The target was a DUF7455 domain-containing protein from Dactylosporangium: MTPMLISRPAVESVPELVGERCDSCGAAAKAVVTFGDAGDLAFCGHHAKKFGDRISATADKVIVEQGFDWR

The starting binder was a nanobody (VHH): QVQLQESGGGLVQAGGSLRLSCAASGYTDDIINMGWYRQAPGKEREFVAAILLFGRTNYADSVKGRFTISRDNAKNTVYLQMNSLKPEDTAVYYCAALLAGGRNSYYWGQGTQVTVSS

Predicted complex (target, then binder):
């Protein structure tokens, strides 16, 4: 069996993340990152940029607010 | 790389309790989450519980309120406290860890048997 070559998070933009708080600091979240069954981590703009490259490459899905460049 | 060692499995009567442990060794600084999956004979492996960075937890609906996941960062060890056990909880329980690194990098333990008798 040849493994699938691509393994990327699906990236979805939404107008506004409602009710999500950054898991690192508690500020309003700008991105939510999903790790399959294990669940999600939410990040404000600052921590989304700080953790983005390493965590996003491993995630199944990323939901970002429209207009936020999380990378 | 990370190695995972489970312990604490065994035979227990329905209604009883067990505590599973999973000790991680190796490159543990990049762990994003750790958790437990289980596989009963003839069934697919299913998610049980996970603990993520900053202490966030998630549980399968079938175990909520009965199982509690926790972590001791000083020992790089995750625990699964299983209370009010039912025969349906009988399975091999596997510890799993996801490491950051640009690809899905799941590491698995060898499993520990939990058997719940009536």

The site combined target strand residues (F35, A38, G39, D40, L41, F43), helical residues (F51, R54, I55, T58) and polar loop residues (D23, S24, D37). At the start, the binder's CDR1 lay against F35, A38 and T58, its CDR2 reached from A38 to D23, and its CDR3 met F35, R54 and T58. Numbering runs sequentially along each chain and follows no antibody scheme. All structures and effects on binding were computed, and none was tested by experiment.

## Mutant 1: I32W/N33F

The CDR1 replacements I32W/N33F gave a better predicted binder, which became the working design. Binder I32 had touched only target F35 and T58. The broad indole of W32 kept both, added L41, F43, F51, R54 and I55, and hydrogen-bonded to T58. Binder F33 retained its predecessor's contact with target A38 and added F35. Fuller coverage of the hydrophobic surface probably helped, although the two contributions were not separated.

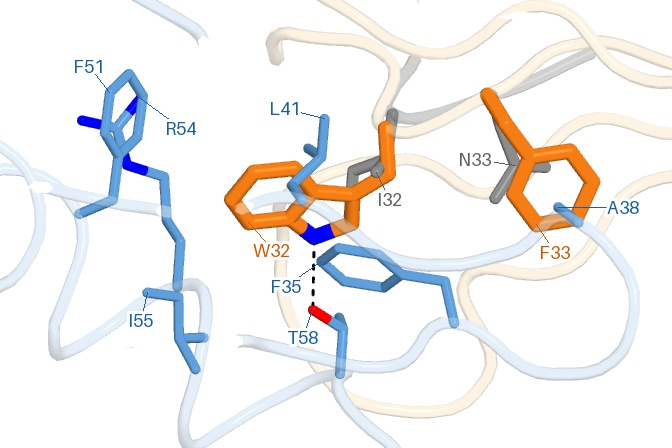
I32W/N33F beside target F35, A38, L41, F51, R54, I55 and T58, with old side chains gray, new ones orange and target residues blue. Each close-up shows one of several predicted models, with close polar atoms joined by dashes; the discussion ignores those that don't recur across predictions.

## Mutant 2: W32F/R56H

W32F/R56H ranked far worse than the working design. The smaller ring of binder F32 reached only target F35, R54 and T58. In CDR2, R56 had formed a salt bridge with target D23 and a hydrogen bond to the D40 backbone, whereas H56 only touched and hydrogen-bonded to D23. Losses at either position could have mattered.

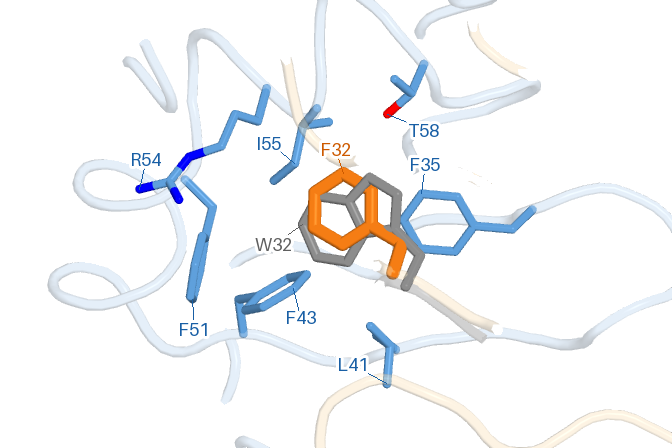
W32F among target F35, L41, F43, F51, R54, I55 and T58.

## Mutant 3: R56V/G101T

With R56V/G101T the ranking hardly moved, and the working design stayed. Binder V56 traded arginine's polar interactions for packing against target D23 and L41, while CDR3 position 101 made no consistent contact before or after. The salt bridge thus seemed dispensable here, perhaps offset by new packing, including that of binder F54 against target L41 and F43.

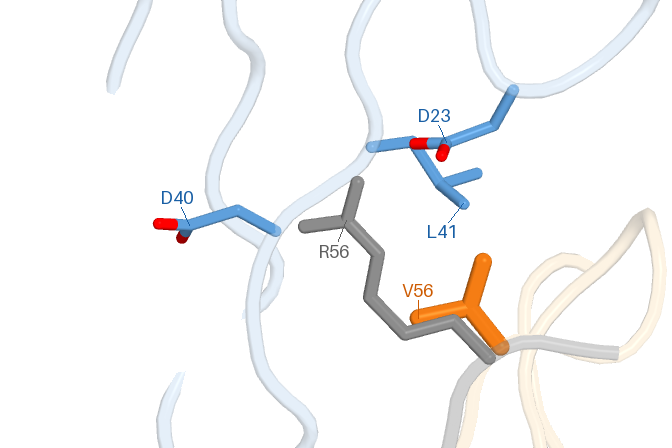
R56V beside target D23, D40 and L41.

## Mutant 4: F33W/R56I

F33W/R56I was a much poorer predicted binder. Binder W33 met target F35 and A38 just as phenylalanine had. Binder I56 lost arginine's salt bridge and hydrogen bond and lay against target D23 and L41, as the tolerated valine had. The contacts therefore did not explain so large a drop.

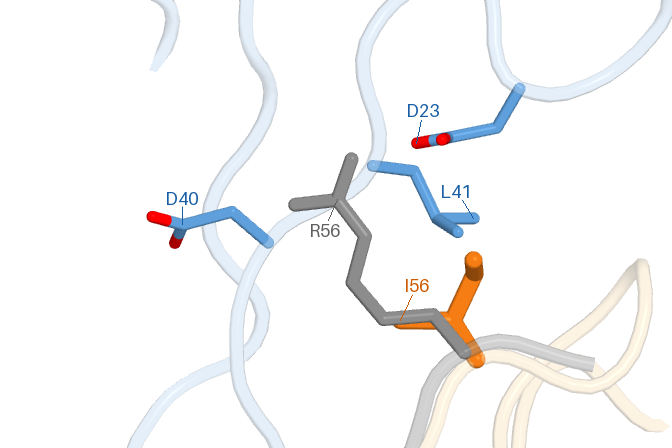
R56I beside target D23, D40 and L41.

## Mutant 5: L53F

The single CDR2 replacement L53F ranked far worse. Both side chains touched target F51, so no lost contact accounted for the result. A rigid, bulky ring may have fitted this position less easily than leucine.

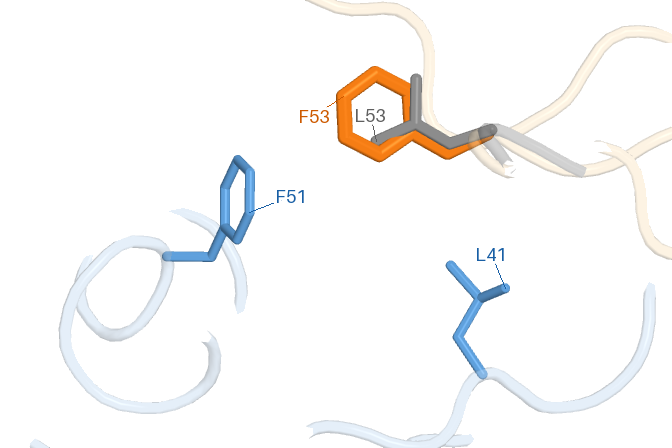
L53F near target L41 and F51.

## Mutant 6: W32I/L53M

Combining W32I/L53M produced a poorer predicted binder. Of tryptophan's target partners, I32 retained only F35, while binder position 53 exchanged target F51 for L41. The shrunken footprint at position 32 was the likelier cause, though this mutant did not isolate it.

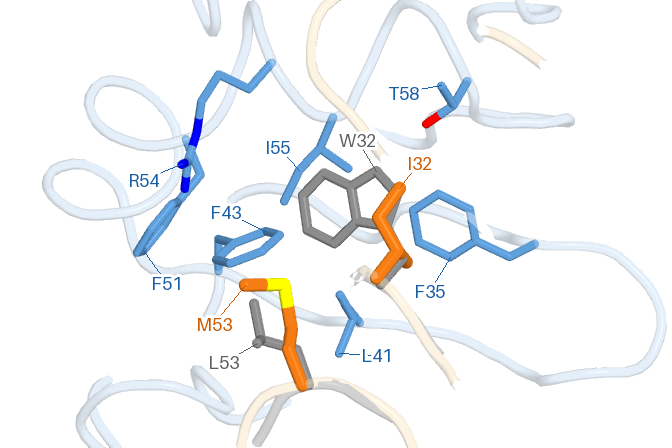
W32I/L53M with target F35, L41, F43, F51, R54, I55 and T58.

## Mutant 7: F54H

F54H, in CDR2, ranked better and was carried into the working design. Binder F54 had rested against target D23, S24 and F51. Histidine stayed against D23 and hydrogen-bonded to its backbone, suggesting that a polar ring suited this loop.

The pose also shifted. Binder L52 gained target G39, binder L53 gained target D23, and binder N58 bonded to the target A38 backbone. In exchange, binder W32 lost its contact with target I55 and its bond to T58, and binder D30 lost a salt bridge to target R54.

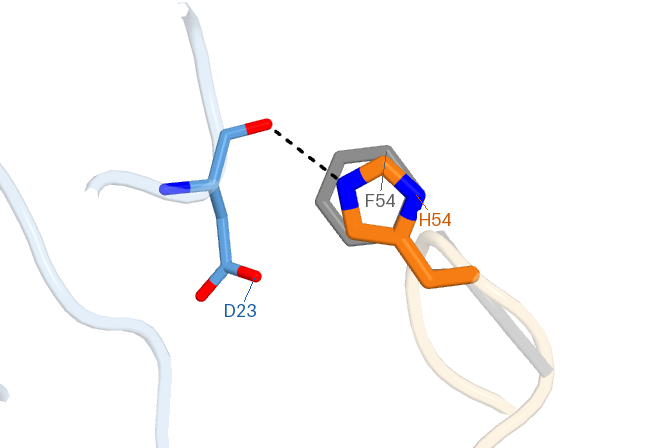
F54H beside target D23, with the old binder laid onto the new pose.

## Mutant 8: W32I/R103I

Against the new working design, W32I/R103I ranked far worse. The replacements removed the indole that bridged the target's strand and helical residues, along with a CDR3 arginine whose backbone had bonded to target R54. The mutant could not be placed reliably on the target, so its contacts remained unknown.

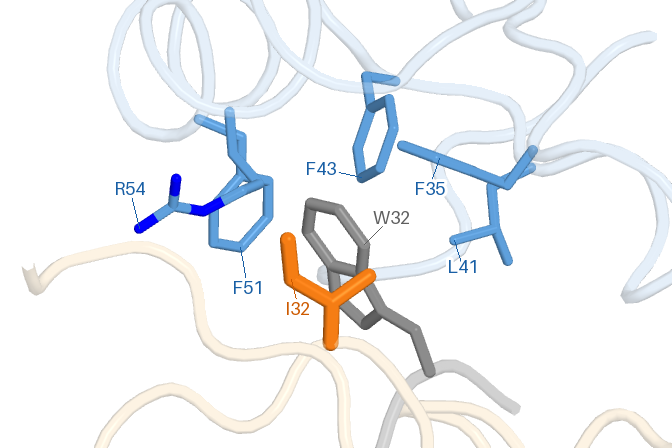
W32I with target F35, L41, F43, F51 and R54.

## Mutant 9: S105L

S105L, in CDR3, left predicted binding about the same and was not adopted. Serine had only grazed target R54 and T58. Leucine lay against target A57 and T58 and bonded through its backbone to R54, while binder Y106 gained a bond to the target T58 backbone. These added contacts brought no evident advantage.

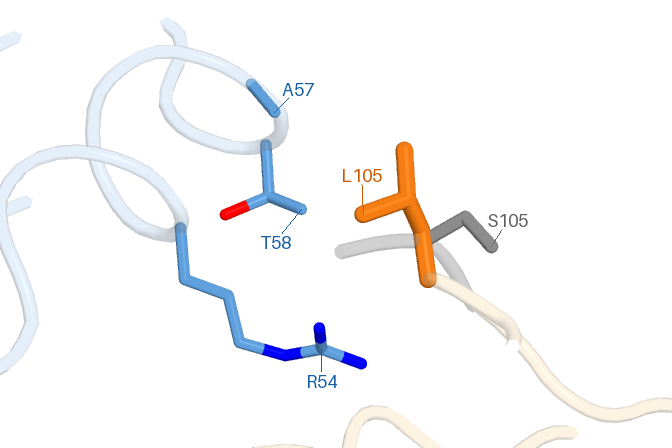
S105L beside target R54, A57 and T58.

## Mutant 10: F33W/G101R

F33W/G101R ranked about level with the working design, which was retained. Binder W33 again kept target F35 and A38, and R101, like glycine, merely brushed target R54. Tryptophan could apparently be accommodated at position 33 in this setting, which cautioned against blaming it alone for mutant 4.

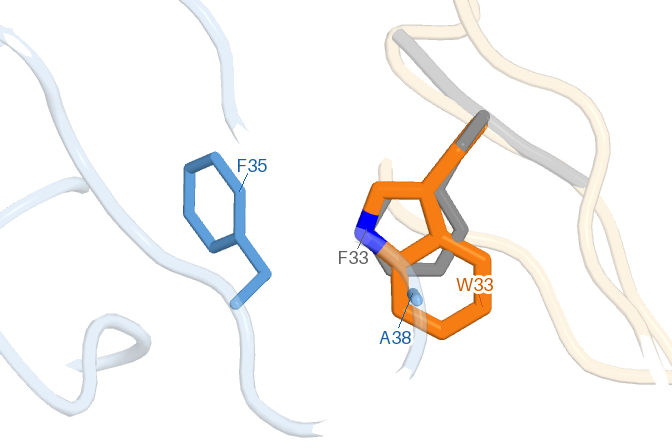
F33W beside target F35 and A38.

## Mutant 11: W32I/L53Y/H54F

The triple replacement W32I/L53Y/H54F made a far poorer predicted binder. It removed the binder's indole and altered both CDR2 residues 53 and 54, which had lain against target D23. No dependable pose emerged, and the loss could not be divided among the three.

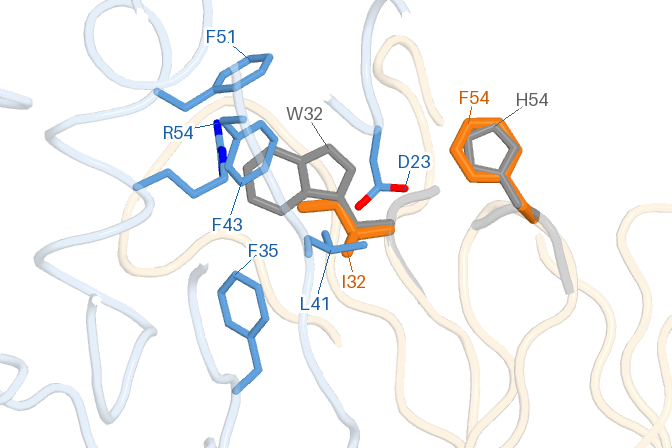
W32I/H54F near target D23, F35, L41, F43, F51 and R54, with the mutant laid onto the earlier design's pose.

## Mutant 12: W32I/H54F/R103I

W32I/H54F/R103I also ranked far worse. In a shifted pose, binder I32 touched only target F35 and T58. Binder F54 spread over target D23, S24, F43 and F51 without histidine's hydrogen bond, and I103 made no lasting contact. Positions 32 and 54 had returned to their starting contacts, which plausibly undid earlier gains.

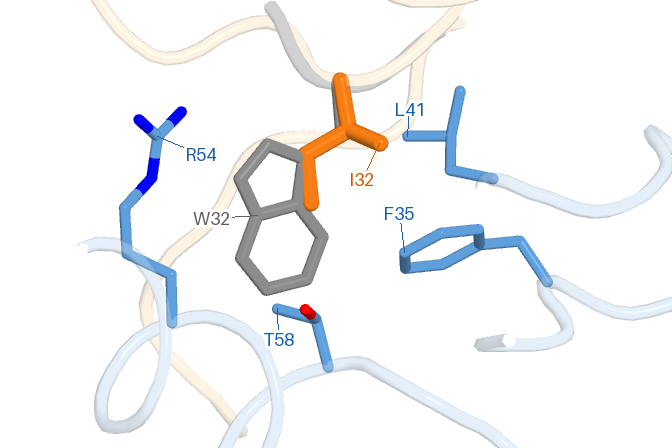
W32I near target F35, L41, R54 and T58, with the old binder laid onto the new pose.

## Mutant 13: L53M/N104Q/S105A

L53M/N104Q/S105A was a better predicted binder, and all three replacements entered the working design. Binder M53 kept target D23 and added L41, perhaps because its flexible, unbranched chain reached farther than leucine. In CDR3, Q104 gave up asparagine's hydrogen bond and packing with target R54, while the small A105 settled against that arginine. Binder W32 also regained target I55. No single replacement could be given the credit.

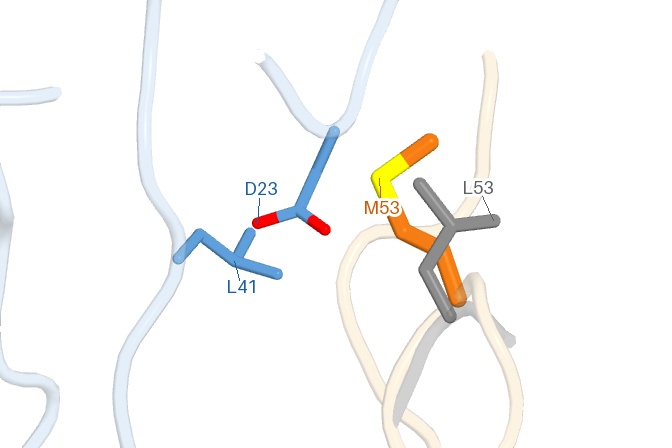
L53M beside target D23 and L41.

## Mutant 14: H54F/L98M

With H54F/L98M, the design ranked far worse. Binder F54 touched target D23, S24 and F51 but could not bond to the D23 backbone, and neighboring M53 lost both its target partners. In CDR3, M98 kept target F35 but lost T58, and binder L99 lost its backbone bond to target R54. The result fitted a preference for H54, although L98M may have contributed.

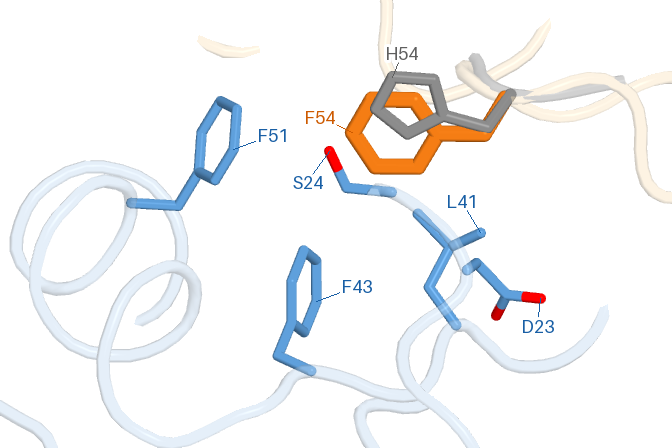
H54F near target D23, S24, L41, F43 and F51, with the old binder laid onto the new pose.

## Mutant 15: N58W/Y106N

N58W/Y106N yielded a much poorer predicted binder. In CDR2, W58 covered target A38, G39 and D40 but lacked asparagine's bond to the A38 backbone. In CDR3, N106 lost tyrosine's packing against target T58. The wider coverage apparently failed to make up for what the pair removed.

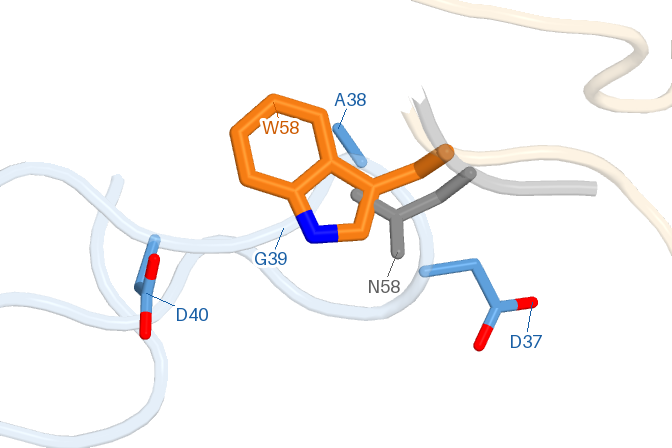
N58W beside target D37, A38, G39 and D40.

## Mutant 16: L52M/Y106F

L52M/Y106F ranked about the same and was not carried forward. Binder M52 kept leucine's contacts with target G39, D40 and L41, and F106 still rested on target T58. Both positions seemed to accept similar side chains, with little role for the tyrosine hydroxyl.

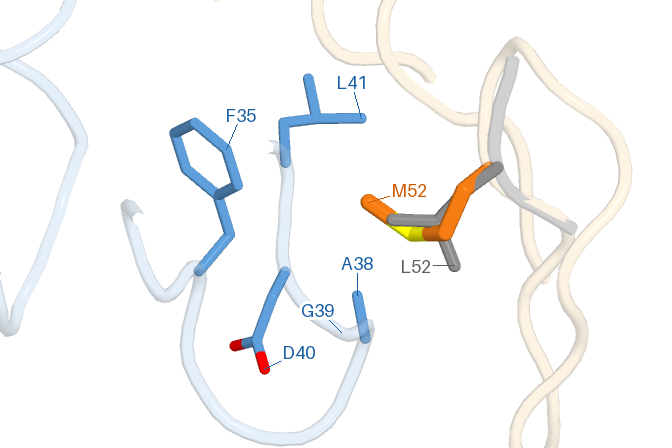
L52M near target F35, A38, G39, D40 and L41.

## Mutant 17: W32I

Made alone, W32I ranked worse. Isoleucine held target F35 but lost L41, F43, F51, R54 and I55, and binder R56 lost its bond to the target D40 backbone. This mutant isolated the value of tryptophan, which probably lay in spanning a surface too wide for a short, branched side chain.

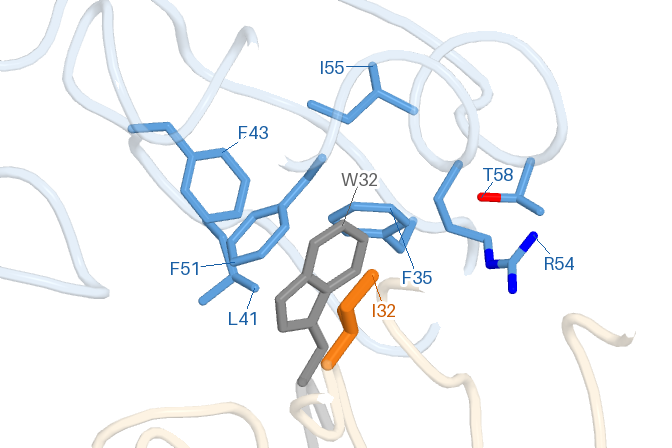
W32I among target F35, L41, F43, F51, R54, I55 and T58.

## Mutant 18: A100D

The CDR3 replacement A100D made little difference to the ranking, and the working design stood. Aspartate touched target F51 as alanine had. Despite its negative charge, it formed no salt bridge with nearby target R54.

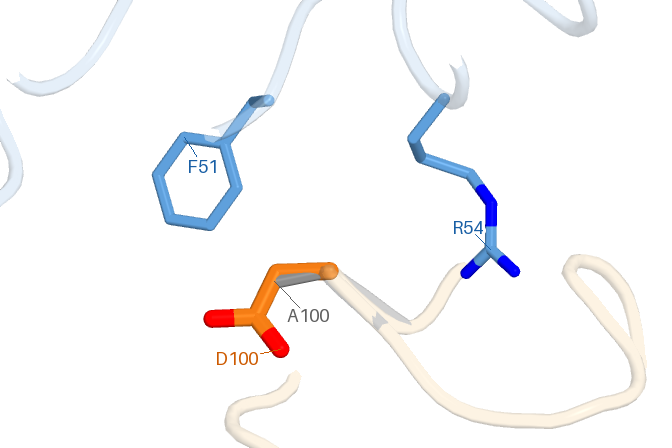
A100D beside target F51 and R54.

## The final design

Mutant 13 was the best overall, a far better predicted binder than the start, with a confidently modeled interface. It carried I32W/N33F/L53M/F54H/N104Q/S105A.

Its sequence was: QVQLQESGGGLVQAGGSLRLSCAASGYTDDIWFMGWYRQAPGKEREFVAAILMHGRTNYADSVKGRFTISRDNAKNTVYLQMNSLKPEDTAVYYCAALLAGGRQAYYWGQGTQVTVSS

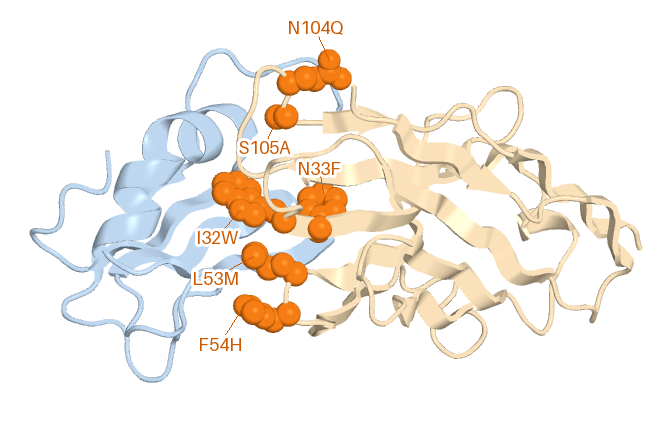
The final complex, with the target pale blue, the binder pale orange and side chains that differ from the start as orange spheres.

The predictions favored a broad aromatic anchor with polar contacts around it. The clearest preferences, each supported by a single replacement, were binder W32 across the target's hydrophobic F35, L41, F43, F51 and I55, and binder H54 hydrogen-bonded to the target D23 backbone. An aromatic F33 over target F35 and A38, a flexible M53 against target D23 and L41, and a small A105 beside target R54 were favored only as parts of combinations.

Around this core, binder L52 packed along target G39 to L41, while binder R56 and N58 bonded to the strand's backbone. CDR3 held target R54 through backbone hydrogen bonds and covered T58 with the hydrophobic surfaces of binder L98 and Y106.

The predictions argued against shrinking binder position 32 or placing phenylalanine at 53 or 54. Less certainly, since they came in pairs, they also disfavored R56H, R56I, N58W, L98M and Y106N. Extra bulk or charge at binder positions 100, 101 and 105 offered no predicted gain.